Client: The target is pyridoxamine 5'-phosphate oxidase from Parvibaculaceae. What is its binding site like?

Consultant: It combines helices, loops and a little strand, with both charged and nonpolar side chains. The structures and the effect of every change are computed predictions, not measurements.

Client: The target sequence is: MTDTTISDRQDGSEPDKAAGQPDYYSQLDAAENMAWDMLEKGAASAKQAFHTPVLATVTADGAPQARTIVMREADRDTLMLRGNTDQRAPKAHQIANDSRVQLLFYDASAKVQIRVTAHADLITQGATRTEAWATSMPGSKVCYLAQGAPGTDQDAPTSGLPDYADQGQRVAPDKLEAGMKNFAVIRFSVEAIDWLYLDSNGHRRAQFDYVSNKKSWVIP

The starting 68-residue minibinder is: MELTSEILKKAAENAVNEKLDYGIIDYSLEELFDEFIEYFGGKESVPEKYEDYKAQYIAAYEAKKAAQ

Predicted complex (target, then binder):
Amino acid sequence: MTDTTISDRQDGSEPDKAAGQPDYYSQLDAAENMAWDMLEKGAASAKQAFHTPVLATVTADGAPQARTIVMREADRDTLMLRGNTDQRAPKAHQIANDSRVQLLFYDASAKVQIRVTAHADLITQGATRTEAWATSMPGSKVCYLAQGAPGTDQDAPTSGLPDYADQGQRVAPDKLEAGMKNFAVIRFSVEAIDWLYLDSNGHRRAQFDYVSNKKSWVIP
Amino acid sequence: MELTSEILKKAAENAVNEKLDYGIIDYSLEELFDEFIEYFGGKESVPEKYEDYKAQYIAAYEAKKAAQ
Repeated sequence: MTDTTISDRQDGSEPDKAAGQPDYYSQLDAAENMAWDMLEKGAASAKQAFHTPVLATVTADGAPQARTIVMREADRDTLMLRGNTDQRAPKAHQIANDSRVQLLFYDASAKVQIRVTAHADLITQGATRTEAWATSMPGSKVCYLAQGAPGTDQDAPTSGLPDYADQGQRVAPDKLEAGMKNFAVIRFSVEAIDWLYLDSNGHRRAQFDYVSNKKSWVIP
Repeated sequence: MELTSEILKKAAENAVNEKLDYGIIDYSLEELFDEFIEYFGGKESVPEKYEDYKAQYIAAYEAKKAAQ
């Protein structure tokens, strides 16, 4: 029985550490394309881990807060991501006060983490808001019927929903419309992407800064 | 607001995601389309194009579902 891992490799046929790795392991443009492919797939499909990133915001006194949001749109040509929110929520007020945010994405199967640095804007009226509402489905609209702002103190466990919308009931389309006044679009103007690929043969990390136009490998 | 093929495709693709996200099985695809088209004046506002728009919506839904 010959130890083939060392002997055969020593005769000049030994693969380097990048051999058998995907192109984004060693090619900066491939890593950037993979990052945007994952962001776009995440926005497009509820089956993707990138569908539900963590959004980090800053309170008026500078404290961090974070929560999961649903990613609705990603566009690499315009450097834009989109989500939706209840404009009564604390995150909506925080974004209005300080537009600096970060989105954190993680896919355990791909072993990829992406941090997106962005400015966030709330869109609470007009064609953009109305179109986003019109293309949203009944299930995603129900939460906007909540009778108080997200985070409001309550004496007992509650969904906050009116009786006709509680307990997973189907809500008539005309009653769903009462929620539109609470619906807002969050538009994220992407400034930078920090891409981390976890690999047992050595991790890879890249930064794509769209403000400075600097794209580089960095230490993981 | 005006109905475009892009808006129609987005609505159909969101319908795929909602069935996955919320498990809503009480809505037929035709019911979802009829609800959506109300934002553009409903069937009565687009009578000559209604069946074409519905066909496009269903095709976009099926294409998205198959790609999942």

Each variant comes from the best design so far, the parent sequence. Binder Asn14 hydrogen-bonds to the target's Thr135 backbone, and binder Asp21 to its His51. Does changing Asn14 to Lys and Asp21 to Tyr reduce affinity?

Consultant: Yes, predicted affinity decreases. Tyr21 rests against target Ala46 and Lys47 but gives up His51, while Lys14 sits near target Arg82. The lost bond or repulsion between positive charges could be responsible.

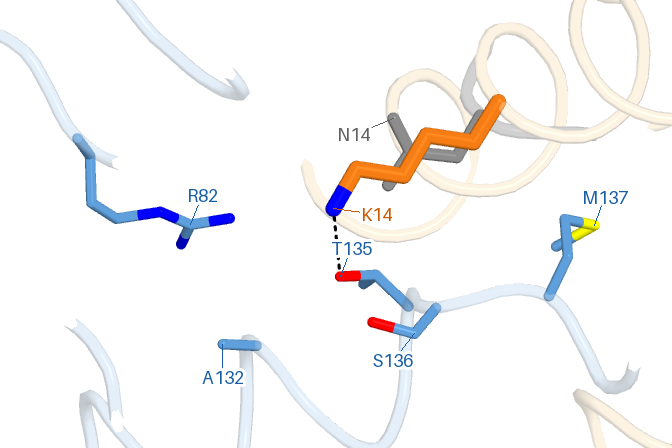
Asn14 to Lys, with the old side chain gray, the new one orange, and target residues including Arg82 and Thr135 blue. In every panel, a dashed line is a polar contact in that particular model; the text counts only contacts that most of the models share.

Client: Binder Met1 touches target Thr130 and Glu131, Leu20 touches target Lys47, and Tyr39 hydrogen-bonds to target Trp133, Lys141 and Glu177. What is your estimate for Met1 to Arg, Leu20 to Trp and Tyr39 to Lys?

Consultant: Binding weakens greatly, by this estimate. The binder cannot be placed reliably, so its contacts offer no explanation.

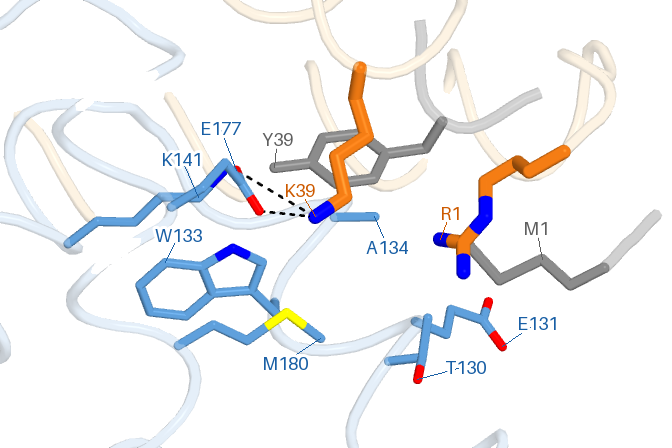
Tyr39 to Lys and Met1 to Arg, with target Glu131, Trp133 and Glu177.

Client: Binder Glu18 lies against target Met137. Tell me whether Glu18 to Arg, with the hydrogen-bonding Tyr39 changed to Phe, leaves binding better or worse.

Consultant: Much worse in the prediction, with no dependable placement. Phe lacks tyrosine's hydroxyl and Arg reverses a charge, but their effects cannot be separated.

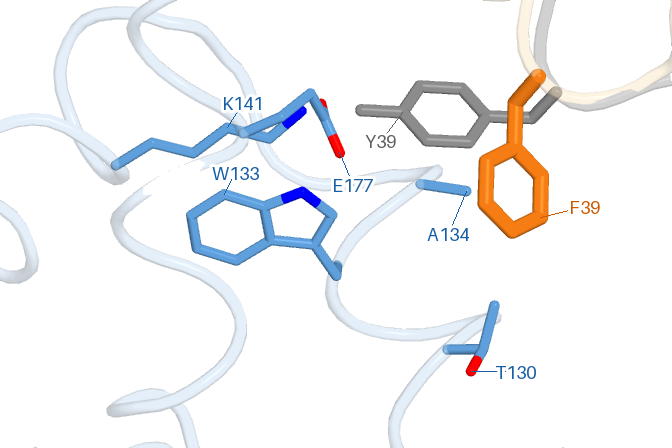
Tyr39 to Phe, overlaid on the earlier pose, with target Trp133, Lys141 and Glu177.

Client: Binder Leu20 touches target Lys47, and the Asp26 backbone bonds to target Arg170. Should I prioritize Leu20 to Lys with Asp26 to Asn?

Consultant: Yes, predicted binding rises sharply, and this becomes the parent sequence. Lys20 meets target Ala46, and Asn26 keeps the backbone bond. Binder Lys10 gains a salt bridge to target Glu131, and Asn14 another hydrogen bond to target Thr135, though a few contacts disappear elsewhere. Lysine may suit this loop by offering a nonpolar stem with a water-friendly tip, but either change could be responsible.

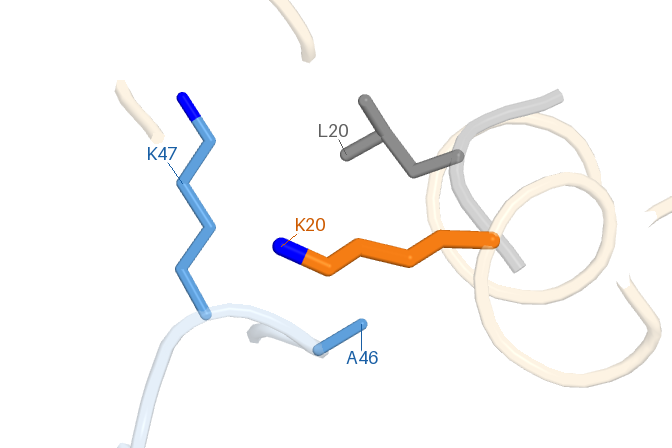
Leu20 to Lys, with target Ala46 and Lys47.

Client: Binder Tyr39 now leans on target Trp133, Ala134 and Glu177, and Gln68 hydrogen-bonds to target Ser45. Does Tyr39 to Ser with Gln68 to Val weaken binding?

Consultant: Yes, severely, as modelled. Ser39 bonds to target Glu177, but Val68 makes no lasting contact and the binder shifts. Valine's side chain cannot hydrogen-bond, which may release that end.

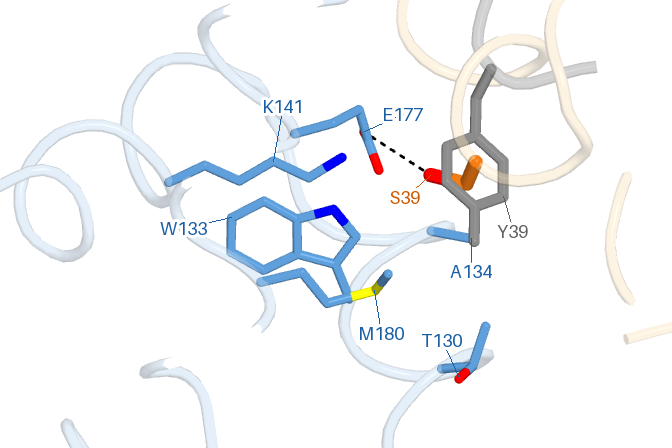
Tyr39 to Ser, with target Trp133, Ala134 and Glu177.

Client: Binder Asn17 bonds to the target's Ala44 and Ala46 backbone, Asp21 pairs with its His51 and Arg72, and Ile24 touches its Met137 and Gly139. Do Asn17 to Glu, Asp21 to Tyr and Ile24 to Asn improve complementarity?

Consultant: No, predicted binding worsens greatly. The binder moves, Glu17 meets target Met137, and Tyr21 and Asn24 have no stable partners. Losing a salt bridge and a nonpolar contact together is a plausible cause.

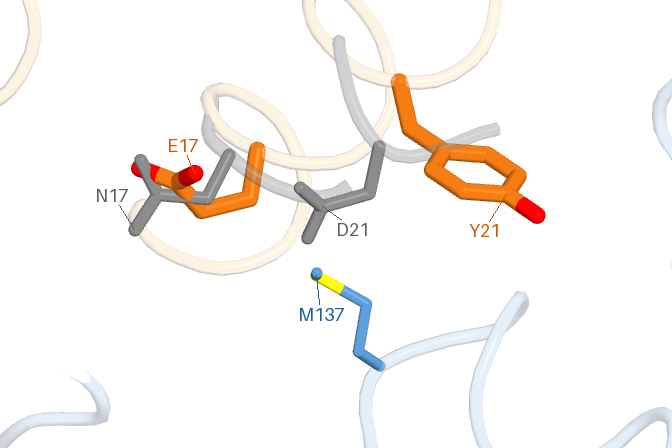
Asn17 to Glu and Asp21 to Tyr, with target Met137 and the old binder overlaid on the new pose.

Client: Binder Lys10 forms salt bridges with target Glu73 and Glu131, Tyr27 touches target Arg170, and Glu35 touches target Pro138. Do Lys10 to Arg, Tyr27 to Phe and Glu35 to Ser reduce affinity?

Consultant: Yes, computed affinity drops steeply. Phe27 and Ser35 both reach target Pro173, but Arg10 keeps only the Glu73 bridge. Binder Asn14 and Glu18 each lose a hydrogen bond, which the added packing apparently cannot offset.

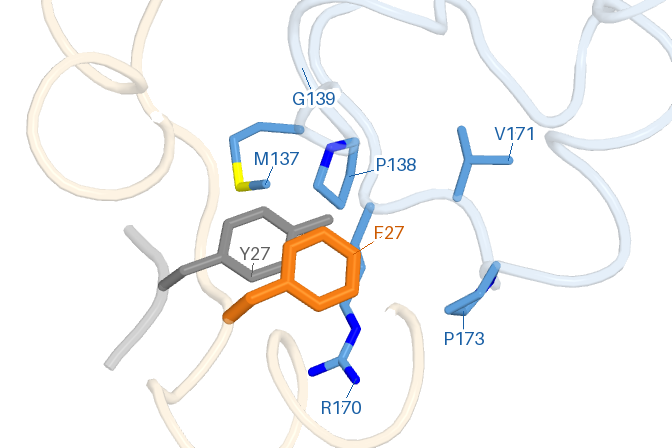
Tyr27 to Phe, with target Pro138, Arg170 and Pro173.

Client: Binder Lys19 contacts target Met137, and Lys20 target Ala46. Would you estimate that Lys19 to Pro with Lys20 to Leu strengthens, weakens or preserves binding?

Consultant: Weakens, by this estimate. Neither new residue stays in contact. Proline lacks the backbone hydrogen a helix uses, so it may also distort the binder's first helix.

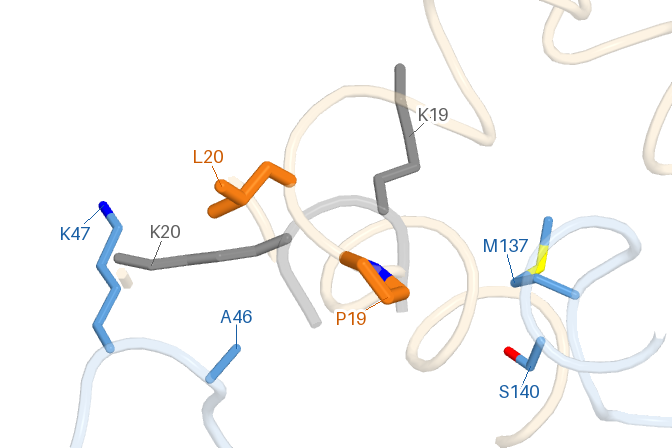
Lys19 to Pro and Lys20 to Leu, with target Ala46 and Met137.

Client: Binder Tyr39 still rests by target Trp133, and Lys64 bonds to the target's Ala44 backbone. Is binding better or worse with Tyr39 to Trp and Lys64 to Met?

Consultant: Worse, in the prediction. The larger ring adds target Thr130 and Met180 as neighbours, but Met64 only grazes Ala44, and binder Lys10 loses its bridge to target Glu131. The polar losses may outweigh the extra surface.

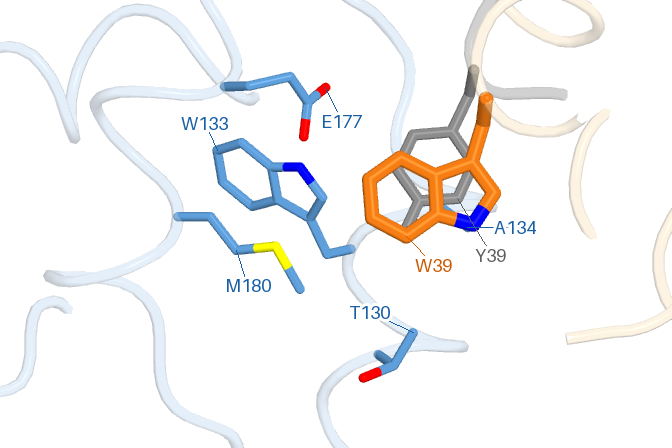
Tyr39 to Trp, with target Thr130, Trp133 and Met180.

Client: Binder Asn14 bonds to both backbone and side chain of target Thr135, while Lys19 lies on target Met137. Should I prioritize Asn14 to Ser with Lys19 to Ile?

Consultant: No, expected binding falls sharply. Ser14 keeps the backbone bond but not the other, Ile19 disengages, and the binder shifts. Serine may be too short to replace an amide that bonds twice.

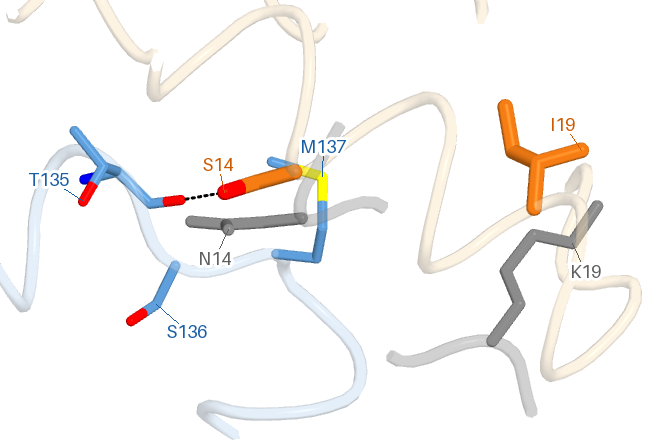
Asn14 to Ser and Lys19 to Ile, with target Thr135 and Met137.

Client: Binder Asn17 bonds to the target backbone at Ala44 and Ala46, Lys19 touches target Met137, and the binder's own Ser45 has no regular partner. Do Asn17 to Leu, Lys19 to Met and Ser45 to Ala weaken binding?

Consultant: No, they strengthen predicted binding, and all three enter the parent sequence. Leu17 fits against target Ala44 and Ser45, Met19 keeps the Met137 contact, and binder Gln68 takes over bonding to the target's Ala44 and Ala46 backbone. Nonpolar packing probably helps while those backbone groups stay satisfied, though no change is tested alone.

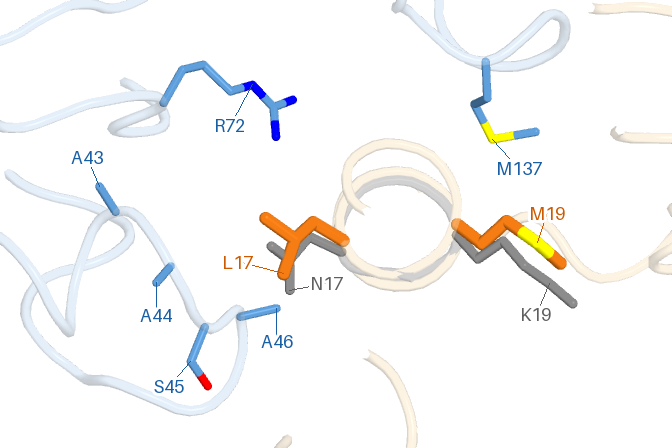
Asn17 to Leu and Lys19 to Met, with target Ala44, Ser45 and Met137.

Client: Binder Lys20 touches target Ala46, and Glu35 now pairs with target Arg170 beside Pro138 and Pro173. Do Lys20 to Leu and Glu35 to Leu improve the fit?

Consultant: No, modelled binding is far worse. Leu20 loses contact, and Leu35 retains only Pro173. Removing the salt bridge may contribute, and this is another loss that involves restoring Leu20.

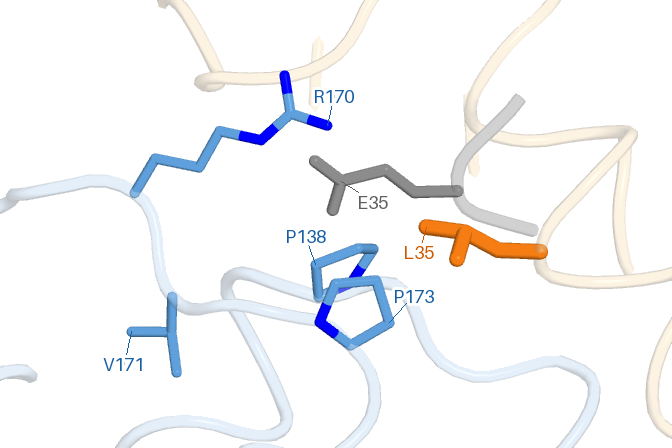
Glu35 to Leu, with target Pro138, Arg170 and Pro173.

Client: Binder Asn26 bonds to target Gly168 and Arg170, and Tyr39 sits against target Trp133, Ala134 and Glu177. Does Asn26 to Asp with Tyr39 to Arg reduce affinity?

Consultant: Yes, predicted affinity decreases greatly, although Arg39 forms a salt bridge with Glu177. Asp26 loses the bond to the Gly168 backbone, perhaps because its side chain cannot donate a hydrogen. Binder Ile24 and Tyr27 also leave target Met137.

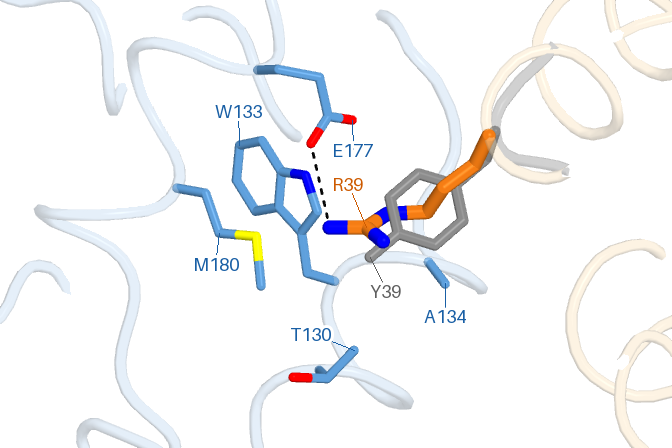
Tyr39 to Arg, with target Ala134, Glu177 and Met180.

Client: Binder Ala11 touches target Thr135, Leu17 target Ala44 and Ser45, and Ile24 target Met137 and Gly139. What is your best estimate for Ala11 to Tyr, Leu17 to Trp and Ile24 to Phe?

Consultant: Binding weakens drastically, by this estimate. Tyr11 reaches target Met137, Trp17 moves to target Ala46, and Phe24 merely brushes target Gly168. The binder is displaced, suggesting that the original fit cannot hold all three rings.

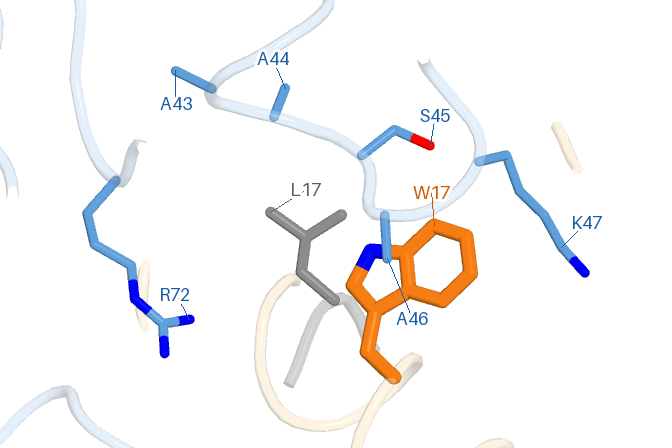
Leu17 to Trp, with target Ala44, Ser45 and Ala46.

Client: Binder Ile25 has no consistent target contact, while Tyr39 lies against target Trp133, Ala134 and Glu177. Tell me whether Ile25 to Thr with Tyr39 to Pro binds better or worse than the parent sequence.

Consultant: Better, as predicted, so both changes carry forward. Thr25 remains unengaged and Pro39 scarcely reaches Glu177, so the contacts do not explain the gain. An effect on the binder's own shape is possible. The aromatic ring at position 39 appears dispensable here.

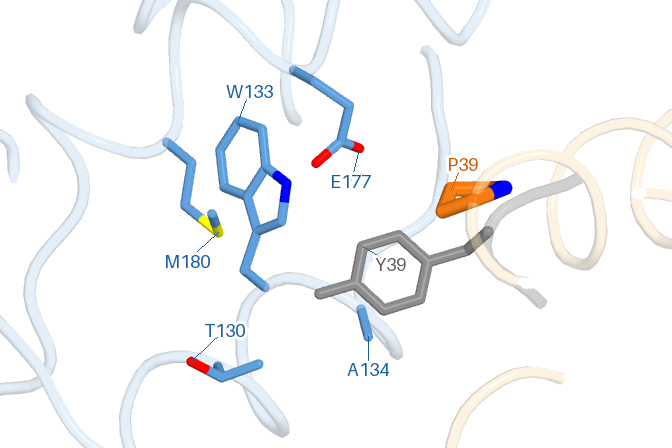
Tyr39 to Pro, with target Trp133, Ala134 and Glu177.

Client: Binder Glu18 now hydrogen-bonds to target Ser140 and the Met137 backbone, Asp21 engages target His51 and Arg72, and Tyr22 bonds to that same arginine. Should I prioritize Glu18 to Pro, Asp21 to Asn and Tyr22 to Trp?

Consultant: No, predicted binding falls steeply, and no trustworthy arrangement emerges. Removing two charges and a hydroxyl probably dismantles this polar network, and proline may bend the helix carrying it.

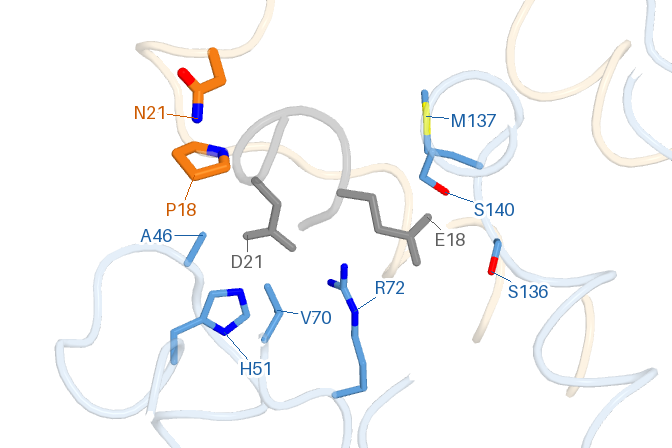
Glu18 to Pro and Asp21 to Asn, overlaid on the earlier pose, with target His51, Arg72 and Ser140.

Client: Binder Asn14 bonds to target Thr135, Glu18 to target Met137 and Ser140, and Glu35 pairs with target Arg170. Do Asn14 to Thr, Glu18 to Leu and Glu35 to Gln weaken binding?

Consultant: Yes, by a wide margin in the prediction. Thr14 hardly meets Thr135, Leu18 only rests on Met137, and Gln35 trades the salt bridge for a bond to the target's Val171 backbone. The first helix slips off Thr135, plausibly because its polar anchors are gone.

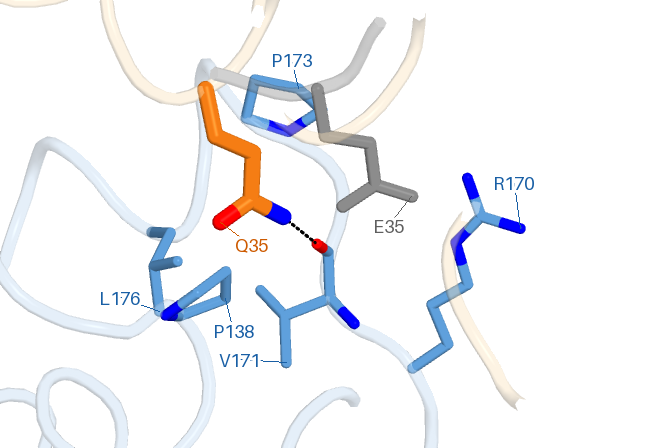
Glu35 to Gln, with target Arg170, Val171 and Pro173.

Client: Which design comes out best overall?

Consultant: The one carrying Asn17 to Leu, Lys19 to Met, Leu20 to Lys, Ile25 to Thr, Asp26 to Asn, Tyr39 to Pro and Ser45 to Ala. It is predicted to bind far better than the start, with a confidently modelled interface.

Its sequence is: MELTSEILKKAAENAVLEMKDYGITNYSLEELFDEFIEPFGGKEAVPEKYEDYKAQYIAAYEAKKAAQ

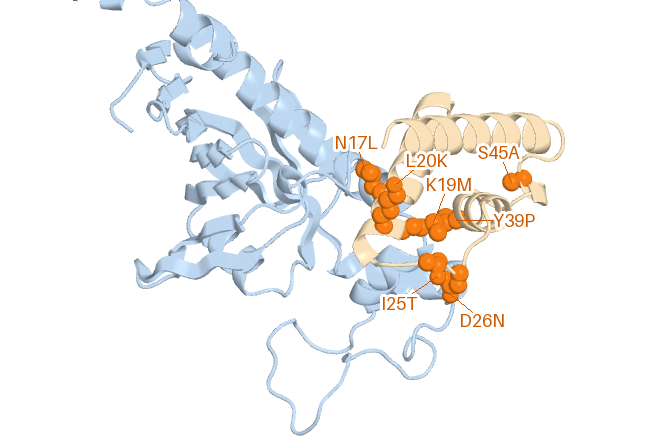
The final complex, with the target pale blue, the binder pale orange, and side chains that differ from the start as orange spheres.

Client: What does this target want from a binder?

Consultant: The predictions favor polar anchors along the binder's first helix: Lys10 for target Glu73, the Asn14 amide for target Thr135, Glu18 for target Ser140 and the Met137 backbone, and Asp21 with Tyr22 for the target's His51 and Arg72 patch. Around them, they favor modest nonpolar side chains, with Ala11 on target Thr135, Leu17 on target Ala44, and Met19 and Ile24 on target Met137. Binder position 20 fares better as lysine than leucine.

Near target Arg170, they favor binder Asn26, Tyr27 and an acidic Glu35. Binder Lys64 and Gln68 supply hydrogen bonds to the target's Ala44 backbone, while binder position 39 seems to need little contact.

Because the changes come in groups, each preference is an inference. Overall, the predictions argue against proline within the first helix, several bulky rings added at once, and trading hydrogen bonds or salt bridges for packing when nothing replaces them.